Substitutions in a nanobody against an alphaproteobacterial nitrogen fixation protein

Target sequence: MTGKLCPSAQPDMAGAQVLGVHRPGQDVAYVAGTVPVTDAVLAATGDVPPTLVYRFAAPCAEKRCGHFDGERCQLATRIAAKLSPVETRLPACAIRKTCRWHGQEGSAACLRCPQVTTTITEENDPLRDVAFAAE

Starting nanobody sequence: QVQLQESGGGLVQAGGSLRLSCAASAANFKYLDMGWYRQAPGKERAAAAAATYNGYTFAADSVKGRFTISRDNAKNTVYLQMNSLKPEDTAVYYCAAWNGIGGMLRYWGQGTQVTVSS

Predicted starting complex, target first:
């Protein structure tokens, strides 16, 4: 529980909280403070995965996560390297002090973070290059 | 949580075809992204093909046009159709499942060997 937080987690991870809300065609809007993941929150998404409606944060799964190499989150590395910024100032973020992505990549991650969706839904989604270490 | 079991690997001559299957035991299979990774001798494990929960697919450039991923939500199964196989496709193929791209768990199968002889 003392580890770093992932800003793009699943709602069923231990310690999960709502980080923000997605709107169609828009970057995430971060919520203020700690908003718990409740049955009502999850039910509001109907038949779509909750990660298409919300952005969640939870403790980094570290060795259980496919992006974590034992020291660094390679997803954060690819986000900072491959995505263009979508902010000119750091957005308000409830988890920045303990965020894995910010701790590793600093403001470069935060200026790019609002465009990230945890679920890829389009064949040509620009997030594919950051999501997969394809051959 | 999620258990994955691959089948369909084996020895095949260059130019041949194989179809891999991955059976998943997961309560929320229809919400999982699924994919196939492979690890050739002396190389890192890398994504060969993936299918999002809602049906979009991609394939690595090295296999595009030859490998096709598909999924059957009624059977909790994902398939990899491999055509026009080449010796460089020799690898252990792993089924993978994940809940999106963030810091979420990626579940792995045990792997199935595919060997393409020249």
């Amino acid at each position: 529980m003392t580890g770093k937080l992932c800003p793009s987690a699943q709602p069923d991870m231990a310690g999960a909280q709502v980080l923000g809300v997605h709107r169609p065609g828009q970057d995430v809007a971060y919520v203020a403070g700690t908003v718990p993941v409740t049955d009502a929150v999850l039910a509001a998404t109907g038949d779509v995965p909750p990660t298409l409606v919300y952005r969640f944060a939870a403790p980094c799964a570290e060795k259980r996560c496919g992006h974590f190499d034992g020291e660094r989150c390679q997803l954060a590395t690819r986000i900072a390297a491959k995505l263009s910024p979508v902010e000119t100032r750091l957005p308000a973020c409830a988890i920045r002090k303990t965020c894995r992505w910010h701790g590793q990549e600093g403001s470069a991650a935060c200026l790019r973070c609002p465009q990230v969706t945890t679920t890829i839904t389009e064949e040509n989604d620009p997030l594919r290059d950051v999501a997969f270490a394809a051959e | 949580q999620v258990q994955l079991q691959e089948s369909g690997g084996g020895l095949v001559q260059a130019g041949g075809s194989l179809r891999l299957s991955c059976a998943a035991s997961a309560a929320n299979f229809k919400y999982l992204d699924m994919g196939w990774y492979r690890q050739a001798p002396g190389k890192e494990r890398a994504a060969a093909a993936a299918a999002t929960y809602n049906g979009y697919t991609f394939a690595a450039d090295s296999v595009k046009g030859r490998f096709t991923i598909s999924r059957d939500n009624a059977k909790n199964t994902v398939y990899l159709q491999m055509n026009s196989l080449k010796p460089e496709d020799t690898a252990v193929y792993y089924c993978a499942a994940w809940n999106g791209i963030g810091g979420m768990l990626r579940y792995w199968g045990q792997g199935t060997q595919v060997t393409v002889s020249s």

The modelled site consisted mostly of target loops, around S8 to M13, A61 to H67, V116 to E123 and A131 to E135, plus a few helical residues such as L75, L127 and R128. Numbering is sequential along each chain, with no antibody scheme applied. All structures and effects on binding here were computational judgments of a predicted interface, and none was measured.

Each variant was built on and compared with the baseline, meaning the best design up to that point. Substitutions always refer to the nanobody. The starting design could not be placed on the target with confidence.

Y53L/Y56H/G100N was predicted to diminish binding. It replaced two CDR2 tyrosines with smaller side chains and put an amide on a CDR3 glycine. Neither this variant nor the baseline had a reliable pose, so no contact could be blamed.

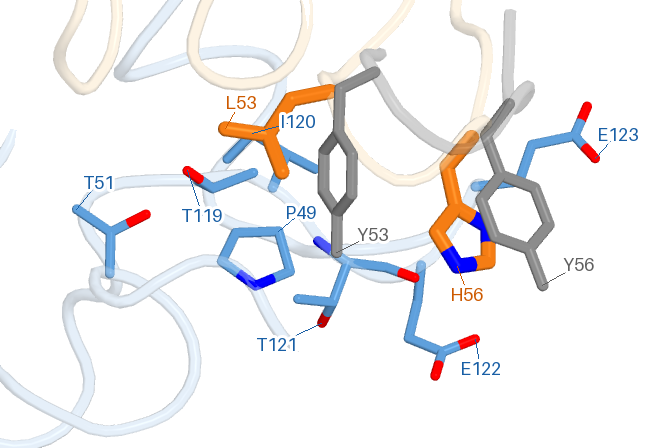
Y53L and Y56H near target P49 and T119 to E123, with old side chains gray, new ones orange and target residues blue. Here and below, any dashes link polar atoms that lie close in one sampled model; the text counts only contacts that most of the models share.

Y56H/M104S also gave a predicted loss. Histidine again stood in for the CDR2 tyrosine, while a small hydroxyl side chain replaced a long, hydrophobic one in CDR3. The binding mode remained uncertain.

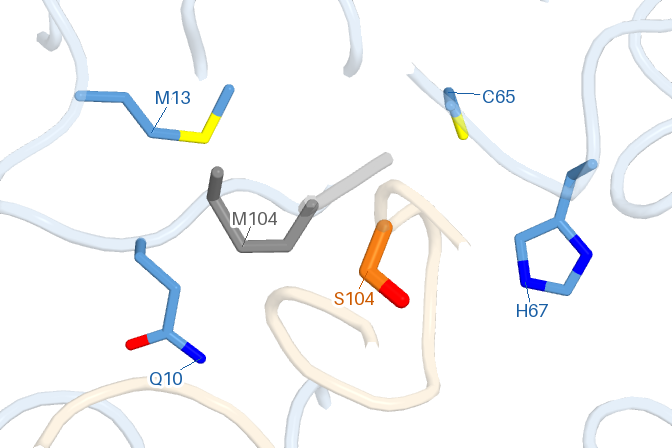
M104S with target Q10, M13, C65 and H67.

Y56R/R106K underperformed in silico. It traded an aromatic ring for a positive charge in CDR2 and changed the type of basic side chain in CDR3, without producing a pose worth interpreting.

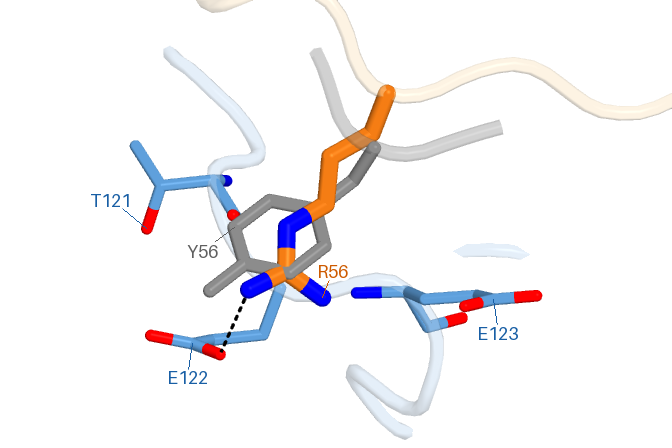
Y56R beside target T121, E122 and E123.

G100A alone was predicted to weaken binding. Even a methyl group restricts the backbone angles open to glycine, so CDR3 may have needed that freedom, although no dependable structure backed this inference.

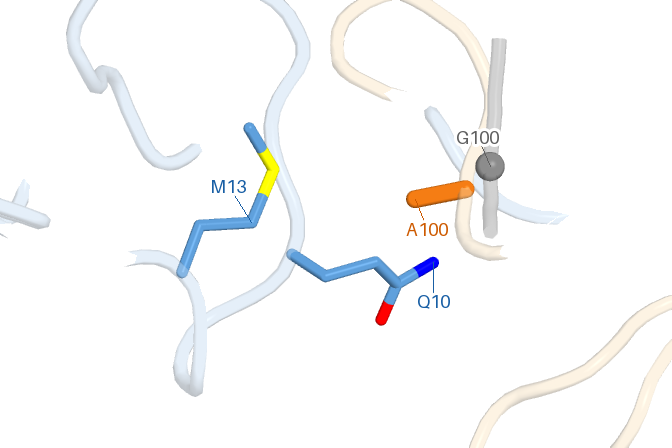
G100A near target Q10 and M13, with the old binder overlaid on the new pose.

A50N/G102D brought a predicted loss. It added an amide at the start of CDR2 and an acid in place of another CDR3 glycine. With the placement still unresolved, the cause was unclear.

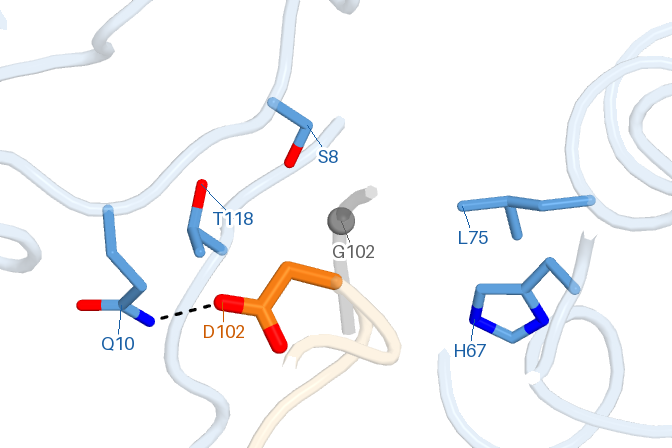
G102D among target S8, Q10, H67, L75 and T118.

N99Y/M104E/L105E was expected to diminish binding. CDR3 gained a ring and exchanged two hydrophobic residues for glutamates, but this more acidic loop found no convincing fit either.

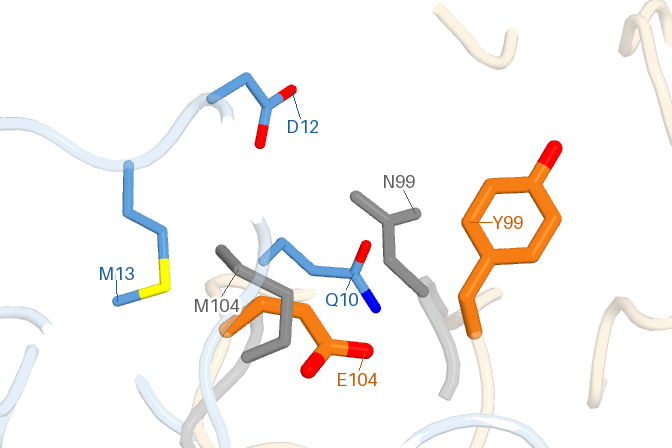
N99Y and M104E with target Q10, D12 and M13.

N99S/I101R underperformed in silico as well. It shortened one polar CDR3 residue and turned a branched hydrophobic one into a long cation. There were again no trustworthy contacts to compare.

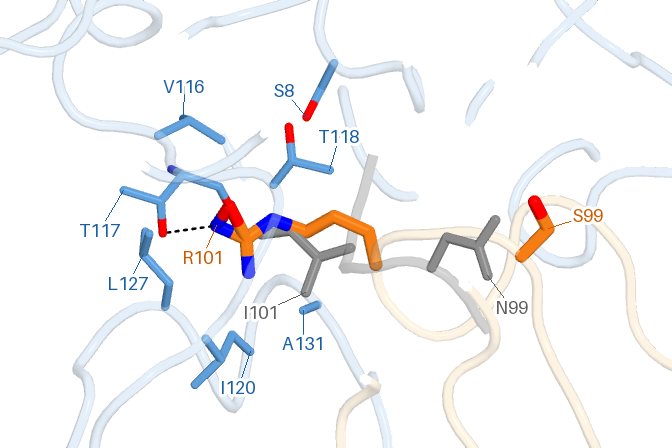
N99S and I101R with target S8, V116 to T118, I120, L127 and A131.

Y31N/T52S/F58G was predicted to weaken binding. It removed aromatic rings from CDR1 and CDR2 and trimmed a methyl group from T52. Less surface for packing was a plausible cost, but the pose was too doubtful to tell. The starting sequence remained the baseline.

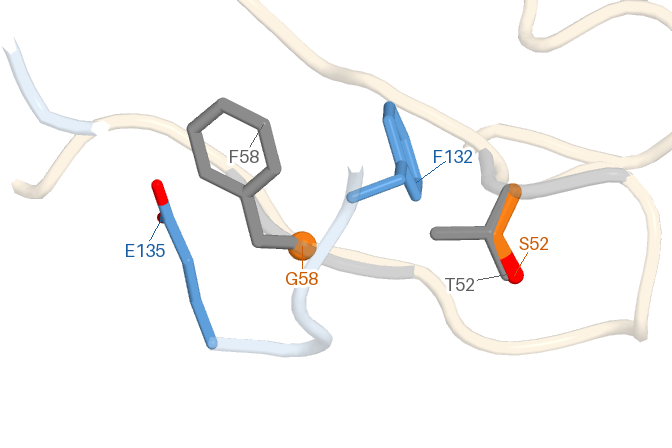
T52S and F58G, with target F132 and E135 drawn and the old binder overlaid on the new pose.

Y56F/G103D/M104D was predicted to boost binding and became the baseline. Where there had been no reliable placement, there was now a defined interface. In CDR2, F56 lay against target I120, T121, E122 and E123. In CDR3, D104 packed against target M13, A61 and C65 and made a backbone-to-backbone hydrogen bond with C65, while D103 only grazed S8, Q10 and C65 to H67.

Neither aspartate formed a salt bridge, so simple charge pairing did not explain the result. The short acids may have helped shape CDR3 while the phenyl ring settled against the other side of the site, but this variant could not separate their contributions.

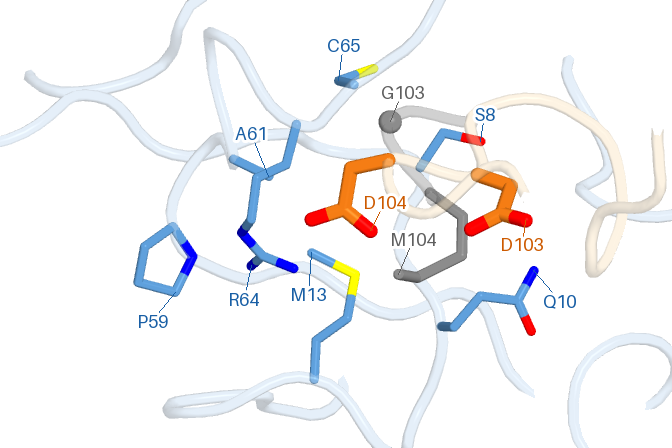
G103D and M104D with target S8, Q10, M13, P59, A61, R64 and C65.

N99R gave a predicted gain and was carried forward. The CDR3 asparagine had packed against target Q10 and hydrogen bonded to it through its own backbone. Arginine kept both interactions and added a salt bridge to target D12, probably the main benefit of its length and positive charge. The earlier tyrosine and serine could not have supplied that pairing.

Elsewhere, nanobody D103 picked up packing against target C6 and C60 and a backbone hydrogen bond with S8, while nanobody T52 lost its contact with target I120.

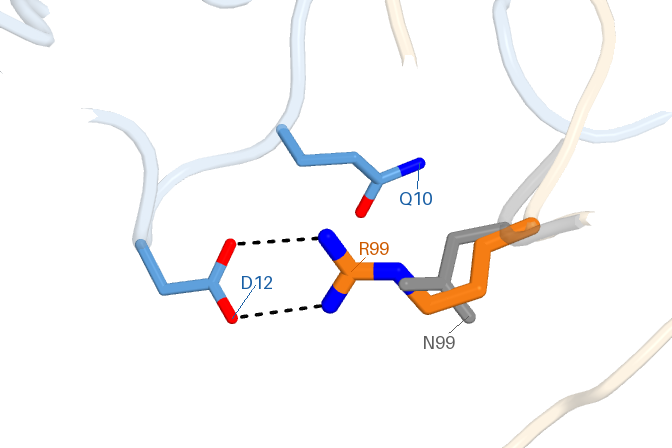
N99R with target Q10 and D12.

I101V/L105W, both in CDR3, outperformed the baseline by a wide margin in silico and replaced it. I101 had packed against target T118, I120, L127 and A131. The shorter valine kept T118 and A131, gave up I120 and L127, and touched L75. The backbone hydrogen bonds from this position to target H67 and T118 survived. W105 rested on target R64 as leucine had, and an indole offers an arginine a broader face, with the possibility of a cation-pi interaction.

The loop also adjusted around them. The backbone of G102 hydrogen bonded to target S8, and D103 gained packing and a backbone hydrogen bond with target G66 while leaving C6. Nanobody Y31 lost a hydrogen bond to the target D47 backbone, and Y53 lost contact with target P49. Better seating of CDR3 may have outweighed those losses, though neither substitution could be credited alone.

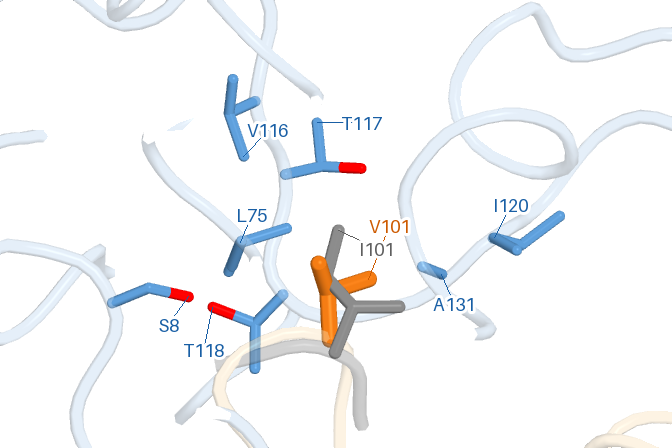
I101V among target S8, L75, V116 to T118, I120 and A131.

T57E/F58K/G102S produced a large predicted loss, and the pose became unreliable. In the baseline's CDR2, the T57 backbone had hydrogen bonded to target R128, and F58 had packed against target F132 and A134. Lysine was probably a poor substitute on that hydrophobic patch. Serine may also have crowded the place where the G102 backbone met target S8, which would fit the earlier loss with aspartate there, though neither was tested alone.

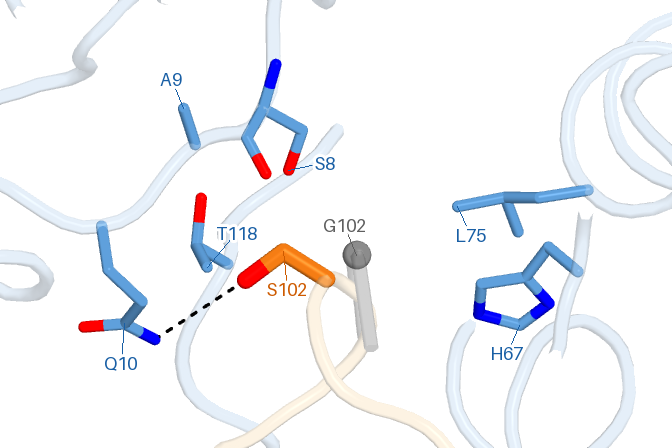
G102S with target S8 to Q10, H67, L75 and T118.

F56P/D103N was predicted to weaken binding sharply. Proline kept contact with target T121 and E122 but lost I120 and E123, and nearby nanobody N54 lost its hydrogen bond to the I120 backbone. N103 left the aspartate's place at target G66 and H67. It packed instead against C6, A9, M13 and C60 and hydrogen bonded to the backbones of S8, P59 and A61.

Nanobody V101 lost its bond to target H67, and G102 its bond to S8. New contacts from V101 to target S8 and I120, and from Y53 to P49, evidently did not compensate. Both loops seemed to have been disturbed, however well connected the asparagine looked.

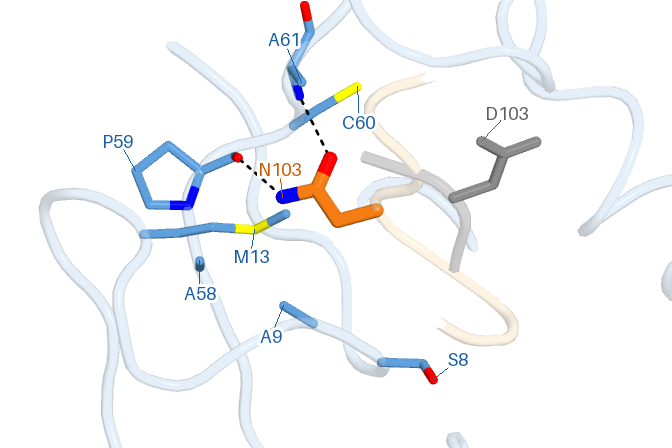
D103N with target S8, A9, M13 and A58 to A61, the old binder overlaid on the new pose.

F56Y, a return to the original residue, caused a large predicted loss by itself. Tyrosine covered the same target stretch from I120 to E123 and even added a hydrogen bond to the T121 backbone. The only contact lost was the packing of nanobody D103 against target G66, so the contacts did not account for the size of the effect. The comparison did show that the missing hydroxyl mattered to the prediction in this background.

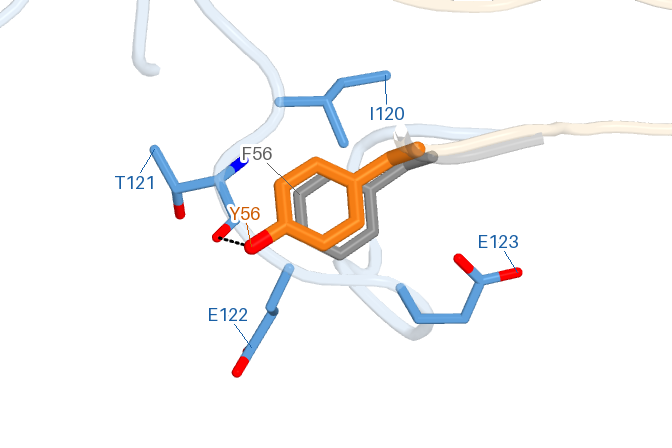
F56Y against target I120, T121, E122 and E123.

D104E/W105P underperformed badly in silico. D104 had packed against target M13, whereas the longer glutamate touched Q10 instead. Proline still contacted target R64, but it lacked the broad indole and would have constrained the CDR3 backbone.

Farther away, nanobody F56 lost target I120 and W98 lost target F132. Framework A47 lost its backbone hydrogen bond with target A133 and packed against F132, while V101 gained contacts with target S8 and I120. This suggested a shift across the interface that either substitution could have caused.

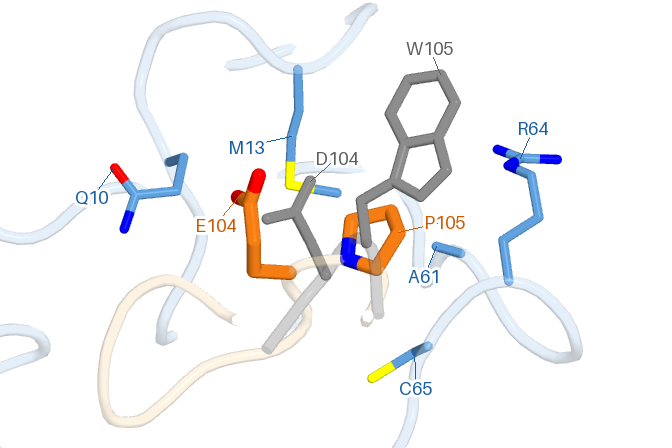
D104E and W105P with target Q10, M13, A61, R64 and C65.

R99K/R106K was predicted to diminish binding severely, leaving no credible pose despite preserving both charges. R99 had engaged target Q10 and D12, while R106 had packed against target G66 and shared a backbone hydrogen bond with R64. Lysine is shorter and lacks the flat guanidinium group, so shape may have mattered at one or both positions. R106K had also been part of an earlier predicted loss.

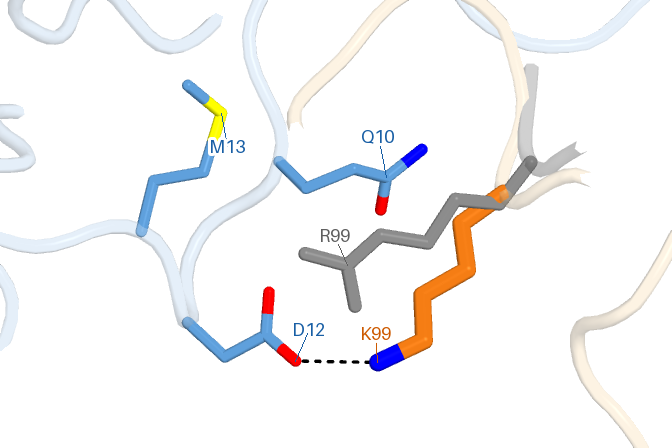
R99K with target Q10, D12 and M13.

The best design overall carried Y56F/N99R/I101V/G103D/M104D/L105W. It far outperformed the start in silico and had a confidently predicted interface.

Final nanobody sequence: QVQLQESGGGLVQAGGSLRLSCAASAANFKYLDMGWYRQAPGKERAAAAAATYNGFTFAADSVKGRFTISRDNAKNTVYLQMNSLKPEDTAVYYCAAWRGVGDDWRYWGQGTQVTVSS

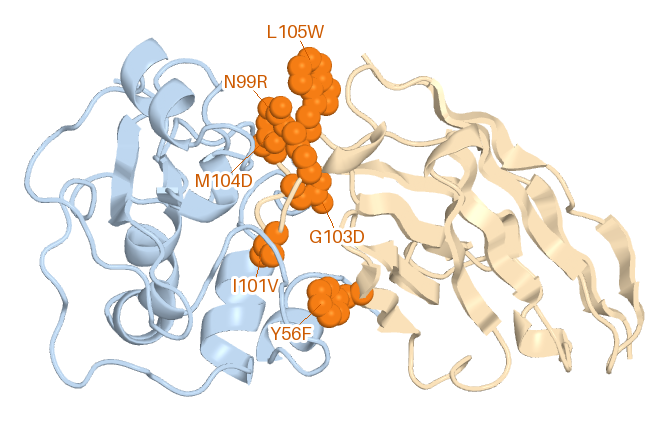
The whole final complex, with the target pale blue, the binder pale orange and side chains that differ from the start as orange spheres.

In CDR3, the predictions favored arginine at 99 to reach target D12, a compact hydrophobic residue at 101 against L75, T118 and A131, and glycines at 100 and 102. They also favored aspartates at 103 and 104 beside target G66, H67 and M13, tryptophan at 105 on R64, and arginine at 106. Much of this loop's grip came from its backbone, bonding to target S8, Q10, R64, G66, H67 and T118.

In CDR2, the predictions favored phenylalanine at 56 along target I120 to E123, and keeping F58, which joined nanobody A50 and W98 around target F132. The framework contributed too, with A47 bonding to the target A133 backbone and R38 and S62 engaging target E135.

The predictions argued against tyrosine at 56 and alanine at 100, each tested alone. Less directly, they argued against proline at 56 or 105, charged residues at 57 and 58, a side chain at 102, and seemingly mild exchanges of arginine for lysine or of the new aspartates for asparagine or glutamate.